The starting design was a 66-residue minibinder that lay against its target, the small subunit of nitrite reductase (NADH) from Micrococcales, using its second helix and the loop after it. All structures and outcomes here were computed, and none was confirmed by experiment.

Target sequence: MTVILEREEQLMSAPASGWHRVCPLDELELAWGEAALIDGIQVALFRVDAEKVYAVAQQDPATLANVMARGITGSRGSRPTIASPLHKEVYDLQTGECYSNPELRLPAFKTRMVDGFIEVEV

Starting binder: SELERALRMAEKALAEGGFEMWVIAMRLYKKYIGALPENYEELSDEETKEILKKVIKALEEMIAAQ

Along the helix, F19 rested on the target's R70 and L86, V23 on the target's P85, and W22 and M26 on the target's I72. R27 and K31 lay against the target's W32. E20 and K31 formed salt bridges with the target's R70 and E29, respectively, and K30 hydrogen-bonded to the target's T73. From the loop, E38, Y40 and E41 reached the target's strand around G74 and its neighbors.

Each trial was made from the reference, the best design up to that point, and compared with it.

## Trial 1: positions 27 and 36

Replacing R with E at position 27 and L with M at position 36 was predicted to diminish binding sharply. R27 had lain against the target's W32, while L36 only grazed the target's I72 and T73. The variant could not be placed reliably. Arginine suits an aromatic face better than glutamate does, which may explain the loss, although the replacements were not separated.

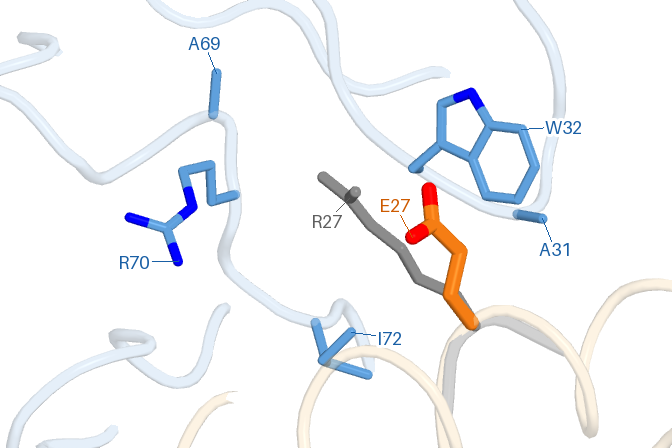
R to E at position 27, overlaid on the earlier pose near the target's W32 and R70, with the old side chain gray, the new one orange and target residues blue. Here and below, any dashes link polar atoms that lie close in one sampled model; the text follows the consensus of the predictions, so the two can differ.

## Trial 2: position 30

With K to S at position 30, the modelled interaction got weaker. K30 had hydrogen-bonded to the target's T73, including its backbone, and the variant had no dependable pose. Serine can also donate a hydrogen bond, but is probably too short to reach.

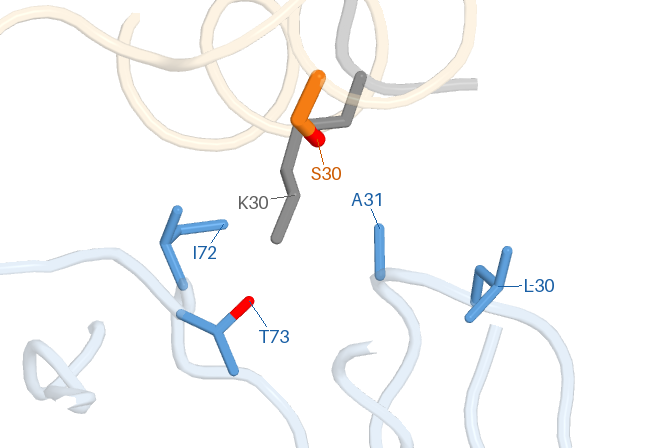
K to S at position 30, beside the target's A31, I72 and T73.

## Trial 3: positions 30 and 36

K to A at position 30, with L to I at position 36, scored far below the reference. Its placement was uncertain. Alanine cannot reproduce lysine's bonds to the target's T73, though branching at the peripheral position 36 may also have hurt.

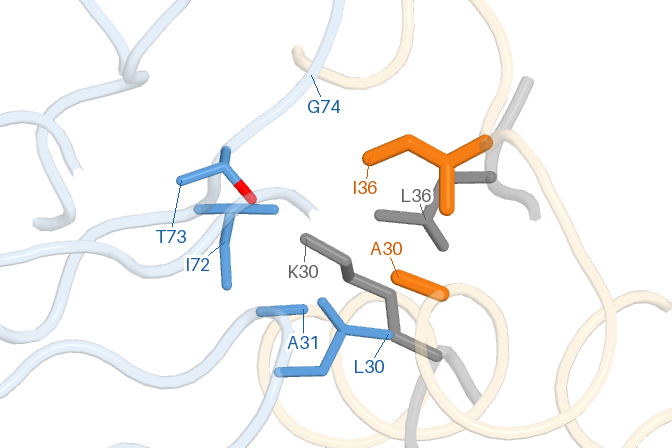
K to A at position 30 and L to I at position 36, near the target's I72, T73 and G74.

## Trial 4: positions 30 and 41

The modelled interaction became much weaker with K to Y at position 30 and E to Y at position 41. Besides K30's hydrogen bonds, this gave up E41, which had paired with the target's R76 and touched the target's V90. No reliable pose emerged to show whether either bulky ring could fit.

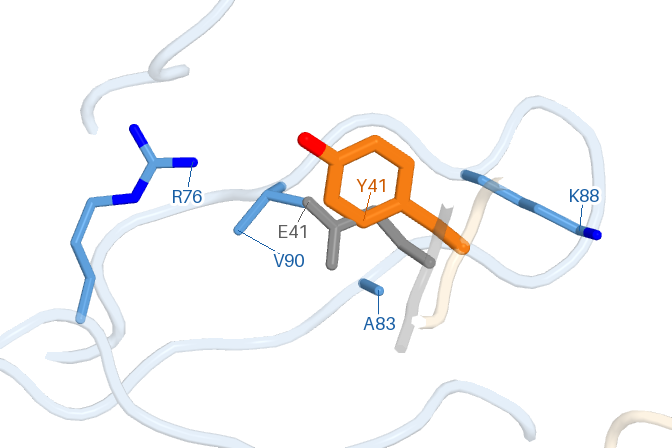
E to Y at position 41, among the target's R76, K88 and V90.

## Trial 5: positions 19 and 31

F to D at position 19 and K to R at position 31 left predicted binding about unchanged. D19 lost phenylalanine's contacts with the target's R70 and L86. R31 kept the salt bridge to the target's E29 and the contact with the target's W32, and also reached the target's A31. Either both replacements mattered little or they offset each other. Neither was kept.

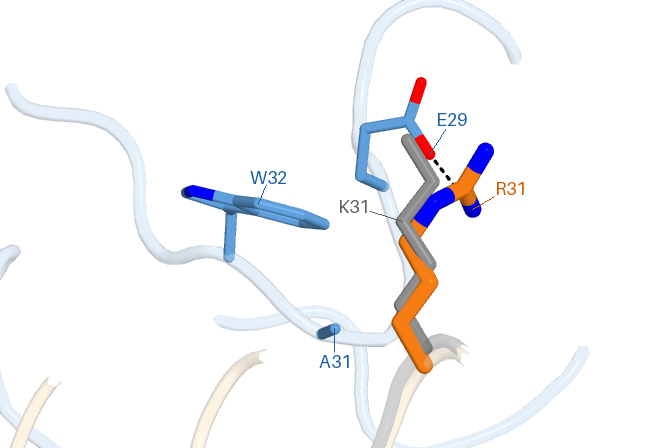
K to R at position 31, with the target's E29, A31 and W32.

## Trial 6: positions 38 and 39

Changing E to A at position 38 and N to D at position 39 was predicted to diminish binding. E38 had hydrogen-bonded to the backbone of the target's G77, which alanine's side chain cannot do. N39 had no lasting contact, but could have helped shape the loop. Without a trustworthy pose, the cause stayed open.

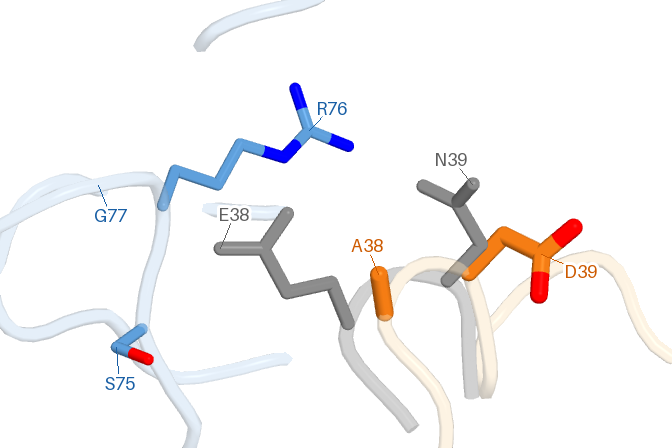
E to A at position 38 and N to D at position 39, near the target's S75, R76 and G77.

## Trial 7: positions 20 and 43

E to Q at position 20, with L to T at position 43, made the modelled interaction much weaker. Glutamine lacks the charge behind E20's salt bridge to the target's R70. L43 had only brushed the target's K88, but may have supported the binder's own fold. Either loss could explain why the variant found no clear position.

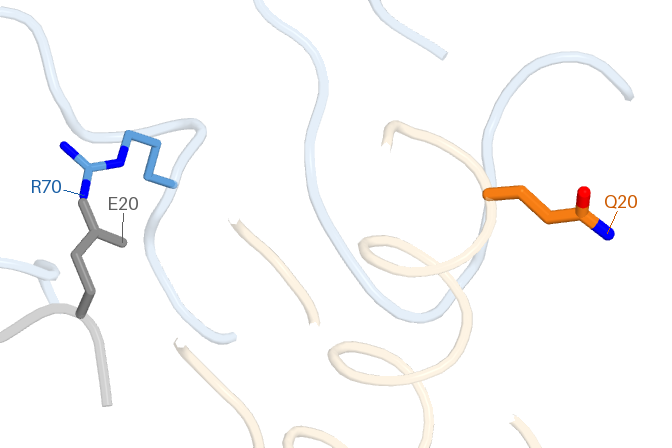
E to Q at position 20, overlaid on the earlier pose beside the target's R70.

## Trial 8: positions 27 and 38

A variant with R to E at position 27 and E to D at position 38 scored far below the reference. Its pose was unresolved. Arginine was again gone from the target's W32, and the shorter aspartate may have struggled to reach the backbone of the target's G77.

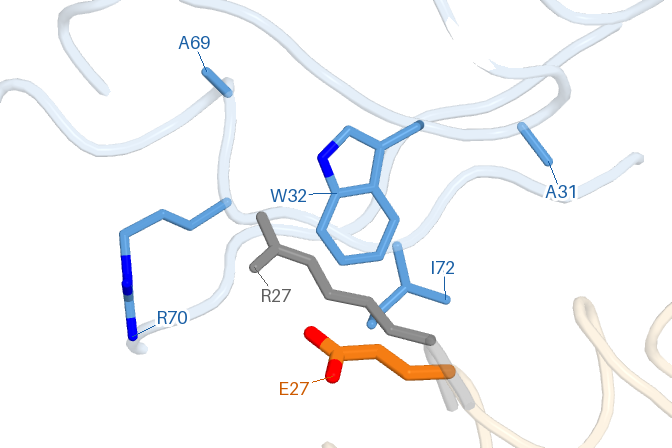
R to E at position 27, near the target's W32, R70 and I72.

## Trial 9: positions 22 and 27

Predicted binding fell steeply with W to Y at position 22 and R to E at position 27. W22 had spanned the target's I72 and K88, and tyrosine offers less surface. The variant had no credible placement, but other designs carrying E27 had fared as poorly, so little could be concluded about tyrosine.

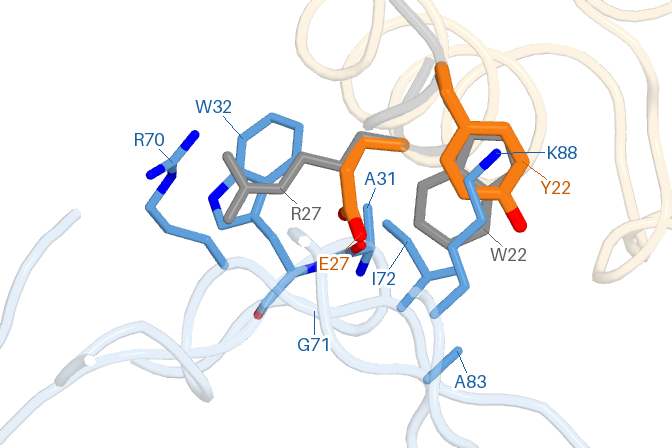
W to Y at position 22 and R to E at position 27, overlaid on the earlier pose near the target's W32, I72 and K88.

## Trial 10: position 31

K to E at position 31 weakened the modelled interaction. Lysine had paired with the target's E29 while lying on the target's W32. The variant's pose was uncertain, but glutamate would bring like charges together there, so repulsion is a reasonable inference.

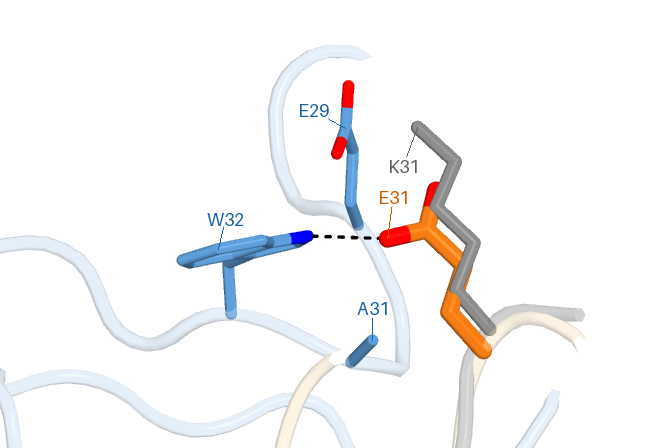
K to E at position 31, with the target's E29, A31 and W32.

## Trial 11: positions 41 and 51

E to H at position 41 and I to T at position 51 were together predicted to boost binding. H41 stayed on the target's V90 without the salt bridge to the target's R76. Position 51, in the third helix, made no steady contact before or after. Elsewhere, K30 gained the target's A31 and E38 the target's S75, suggesting a slightly closer fit. Neither replacement could be credited alone, and both entered the reference.

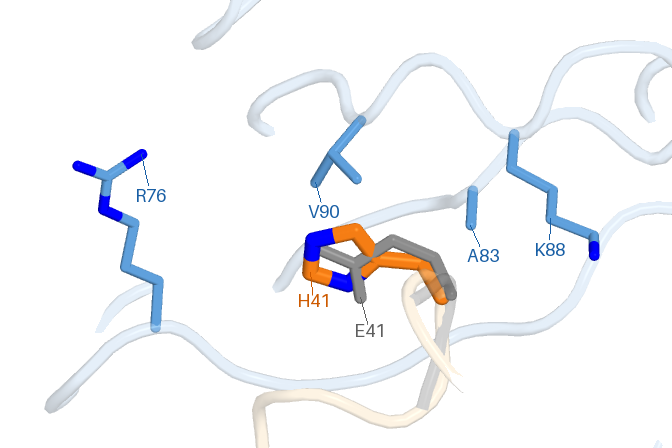
E to H at position 41, among the target's R76, K88 and V90.

## Trial 12: positions 27 and 43

With R to K at position 27 and L to P at position 43, the design scored far below the new reference. It could not be positioned with confidence. Lysine keeps the charge but lacks arginine's flat end for stacking on the target's W32, while proline may have distorted the loop near the target's K88.

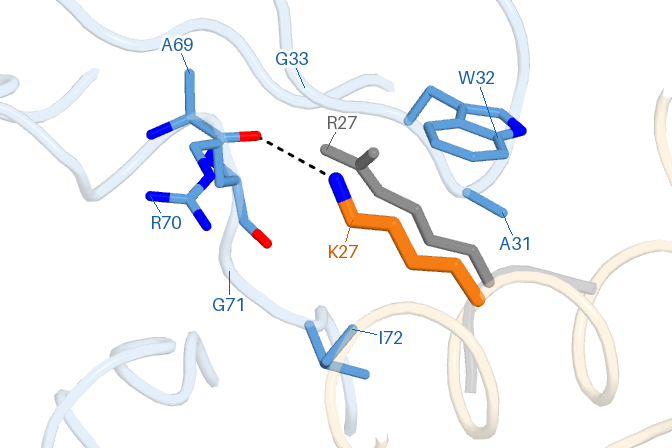
R to K at position 27, near the target's W32, R70 and I72.

## Trial 13: positions 30 and 43

K to R at position 30, with L to M at position 43, was predicted to diminish binding greatly. R30 still bonded to the target's T73 but left the target's A31. New hydrogen bonds joined M43's backbone to the target's K88, and R27 to the backbone of the target's A69 and G71. However, K31 lost the target's E29 and W32, and E38 lost the target's S75. The added bonds apparently could not make up for those losses.

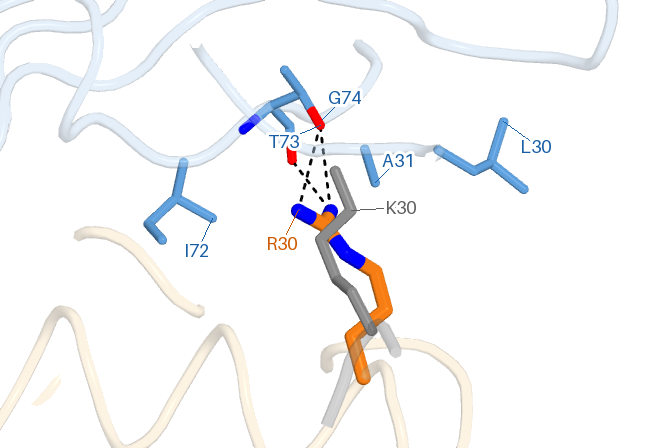
K to R at position 30, beside the target's A31, I72 and T73.

## Trial 14: positions 27 and 41

The modelled interaction got far weaker with R to L at position 27 and H to D at position 41. L27 kept the target's W32 and added the target's I72, while D41 stayed on the target's V90 and restored the salt bridge to the target's R76. These contacts did not explain the drop.

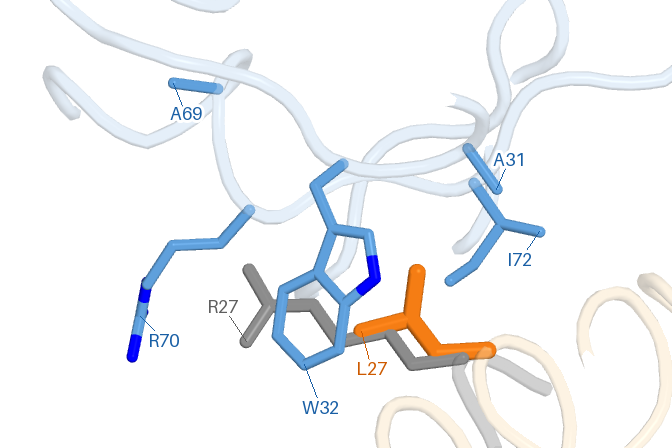
R to L at position 27, near the target's W32 and I72.

## Trial 15: position 40

Y to T at position 40 scored far below the reference. Tyrosine had covered the target's I72, G74 and A83 and hydrogen-bonded to the backbone of the target's I72 and G74. The variant had no dependable pose. Threonine keeps a hydroxyl, but probably lacks both the reach and the broad surface this site needs.

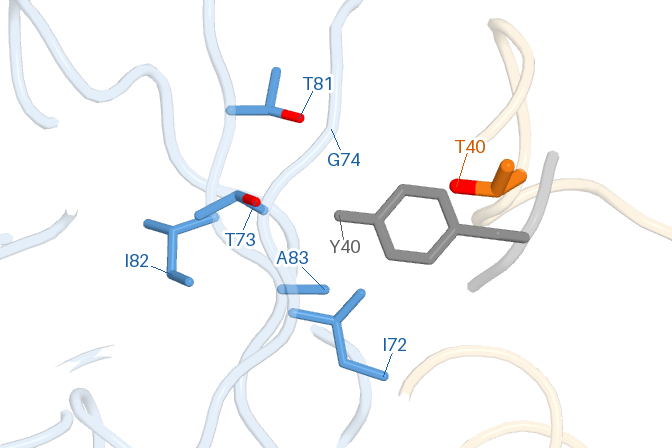
Y to T at position 40, with the target's I72, G74 and A83.

## Trial 16: positions 23 and 24

With V to I at position 23 and I to M at position 24, the modelled interaction got stronger. I23 kept valine's contact with the target's P85 and extended to the target's R70, while position 24 had no steady contact in either form. The extra carbon at position 23 plausibly improved packing, though it was not tested alone. Both replacements were carried forward.

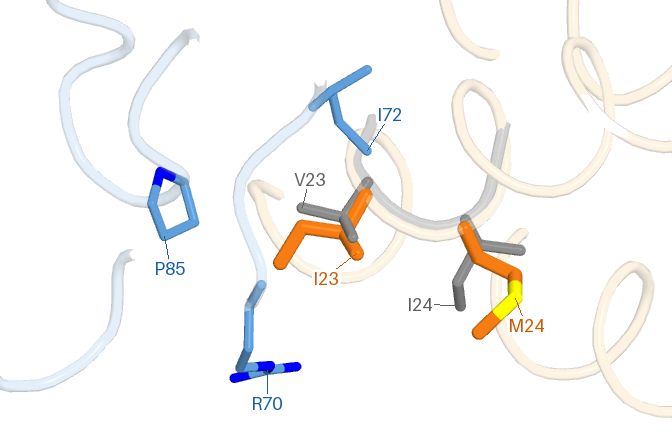
V to I at position 23 and I to M at position 24, near the target's R70, I72 and P85.

## Trial 17: positions 30 and 40

Combining K to L at position 30 with Y to N at position 40 was predicted to diminish binding severely. No reliable pose remained. Leucine's side chain cannot hydrogen-bond to the target's T73, and asparagine is probably too small to replace tyrosine over the target's I72, G74 and A83.

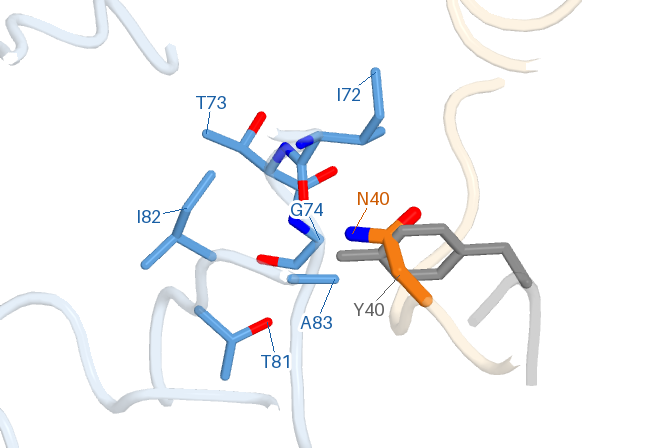
Y to N at position 40, overlaid on the earlier pose near the target's I72, G74 and A83.

## Trial 18: positions 27 and 31

R to E at position 27 and K to R at position 31 scored far below the reference. R27 now sat near the target's like-charged R70 as well as on the target's W32, yet reversing its charge brought no rescue, and the pose was uncertain. Because R31 had preserved lysine's contacts in trial 5, E27 was the likelier cause.

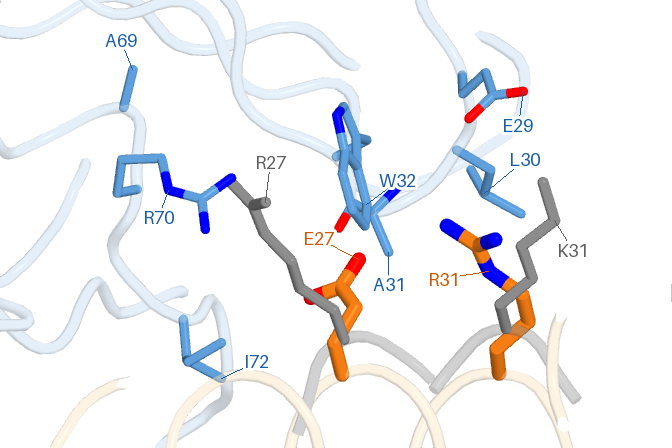
R to E at position 27 and K to R at position 31, near the target's E29, W32 and R70.

## Trial 19: position 19

F to L at position 19 was predicted to boost binding. In the reference, phenylalanine had touched only the target's L86, and leucine settled against the target's P85 instead. A smaller hydrophobic side chain may fit this loop more comfortably. The replacement was kept.

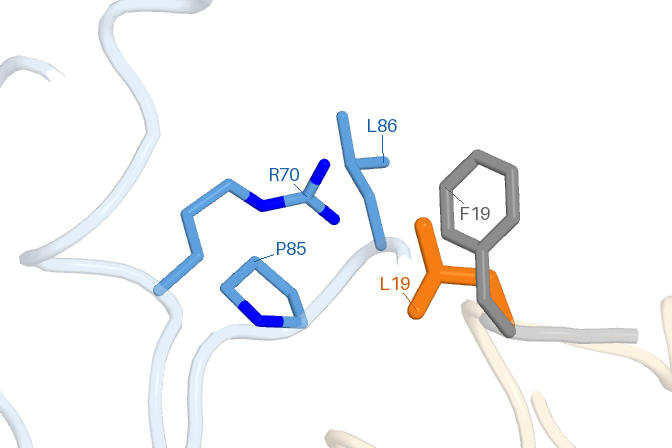
F to L at position 19, beside the target's R70, P85 and L86.

## The final design

The best design came from trial 19 and differed from the start by L19, I23, M24, H41 and T51. It scored far above the starting binder, with a confidently predicted interface. In that model, M9, M24 and L28 joined R27 and K31 around the target's W32.

Final binder: SELERALRMAEKALAEGGLEMWIMAMRLYKKYIGALPENYHELSDEETKETLKKVIKALEEMIAAQ

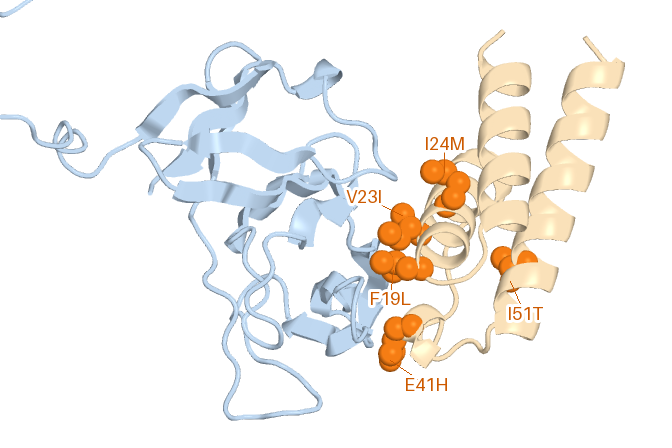
The whole final complex, with the target pale blue, the binder pale orange and the side chains that differ from the start as orange spheres.

## What this target wants

The predictions favor a binder that grips the target's I72 to G74 strand with long side chains. Tyrosine at position 40 supplies packing and backbone hydrogen bonds, and lysine at position 30 reaches the target's T73. Position 31 favors a positive charge facing the target's E29. Single replacements support all three preferences, and warn against short side chains at positions 30 and 40 or an acid at position 31.

Arginine at position 27, on the target's W32, also looks worth keeping: every variant lacking it scored far lower, though each carried another replacement. Similarly indirect evidence favors glutamate at positions 20 and 38, facing the target's R70 and G77. W22 and M26 provide hydrophobic cover for the target's I72.

Near the target's R70 and P85, the models favor aliphatic side chains: leucine at position 19 and, less certainly, isoleucine at position 23. Histidine suited position 41, on the target's V90, with no apparent need for a salt bridge to the target's R76. Avoid adding polar contacts at the expense of those around the target's E29 and W32, a trade that accompanied much weaker predicted binding.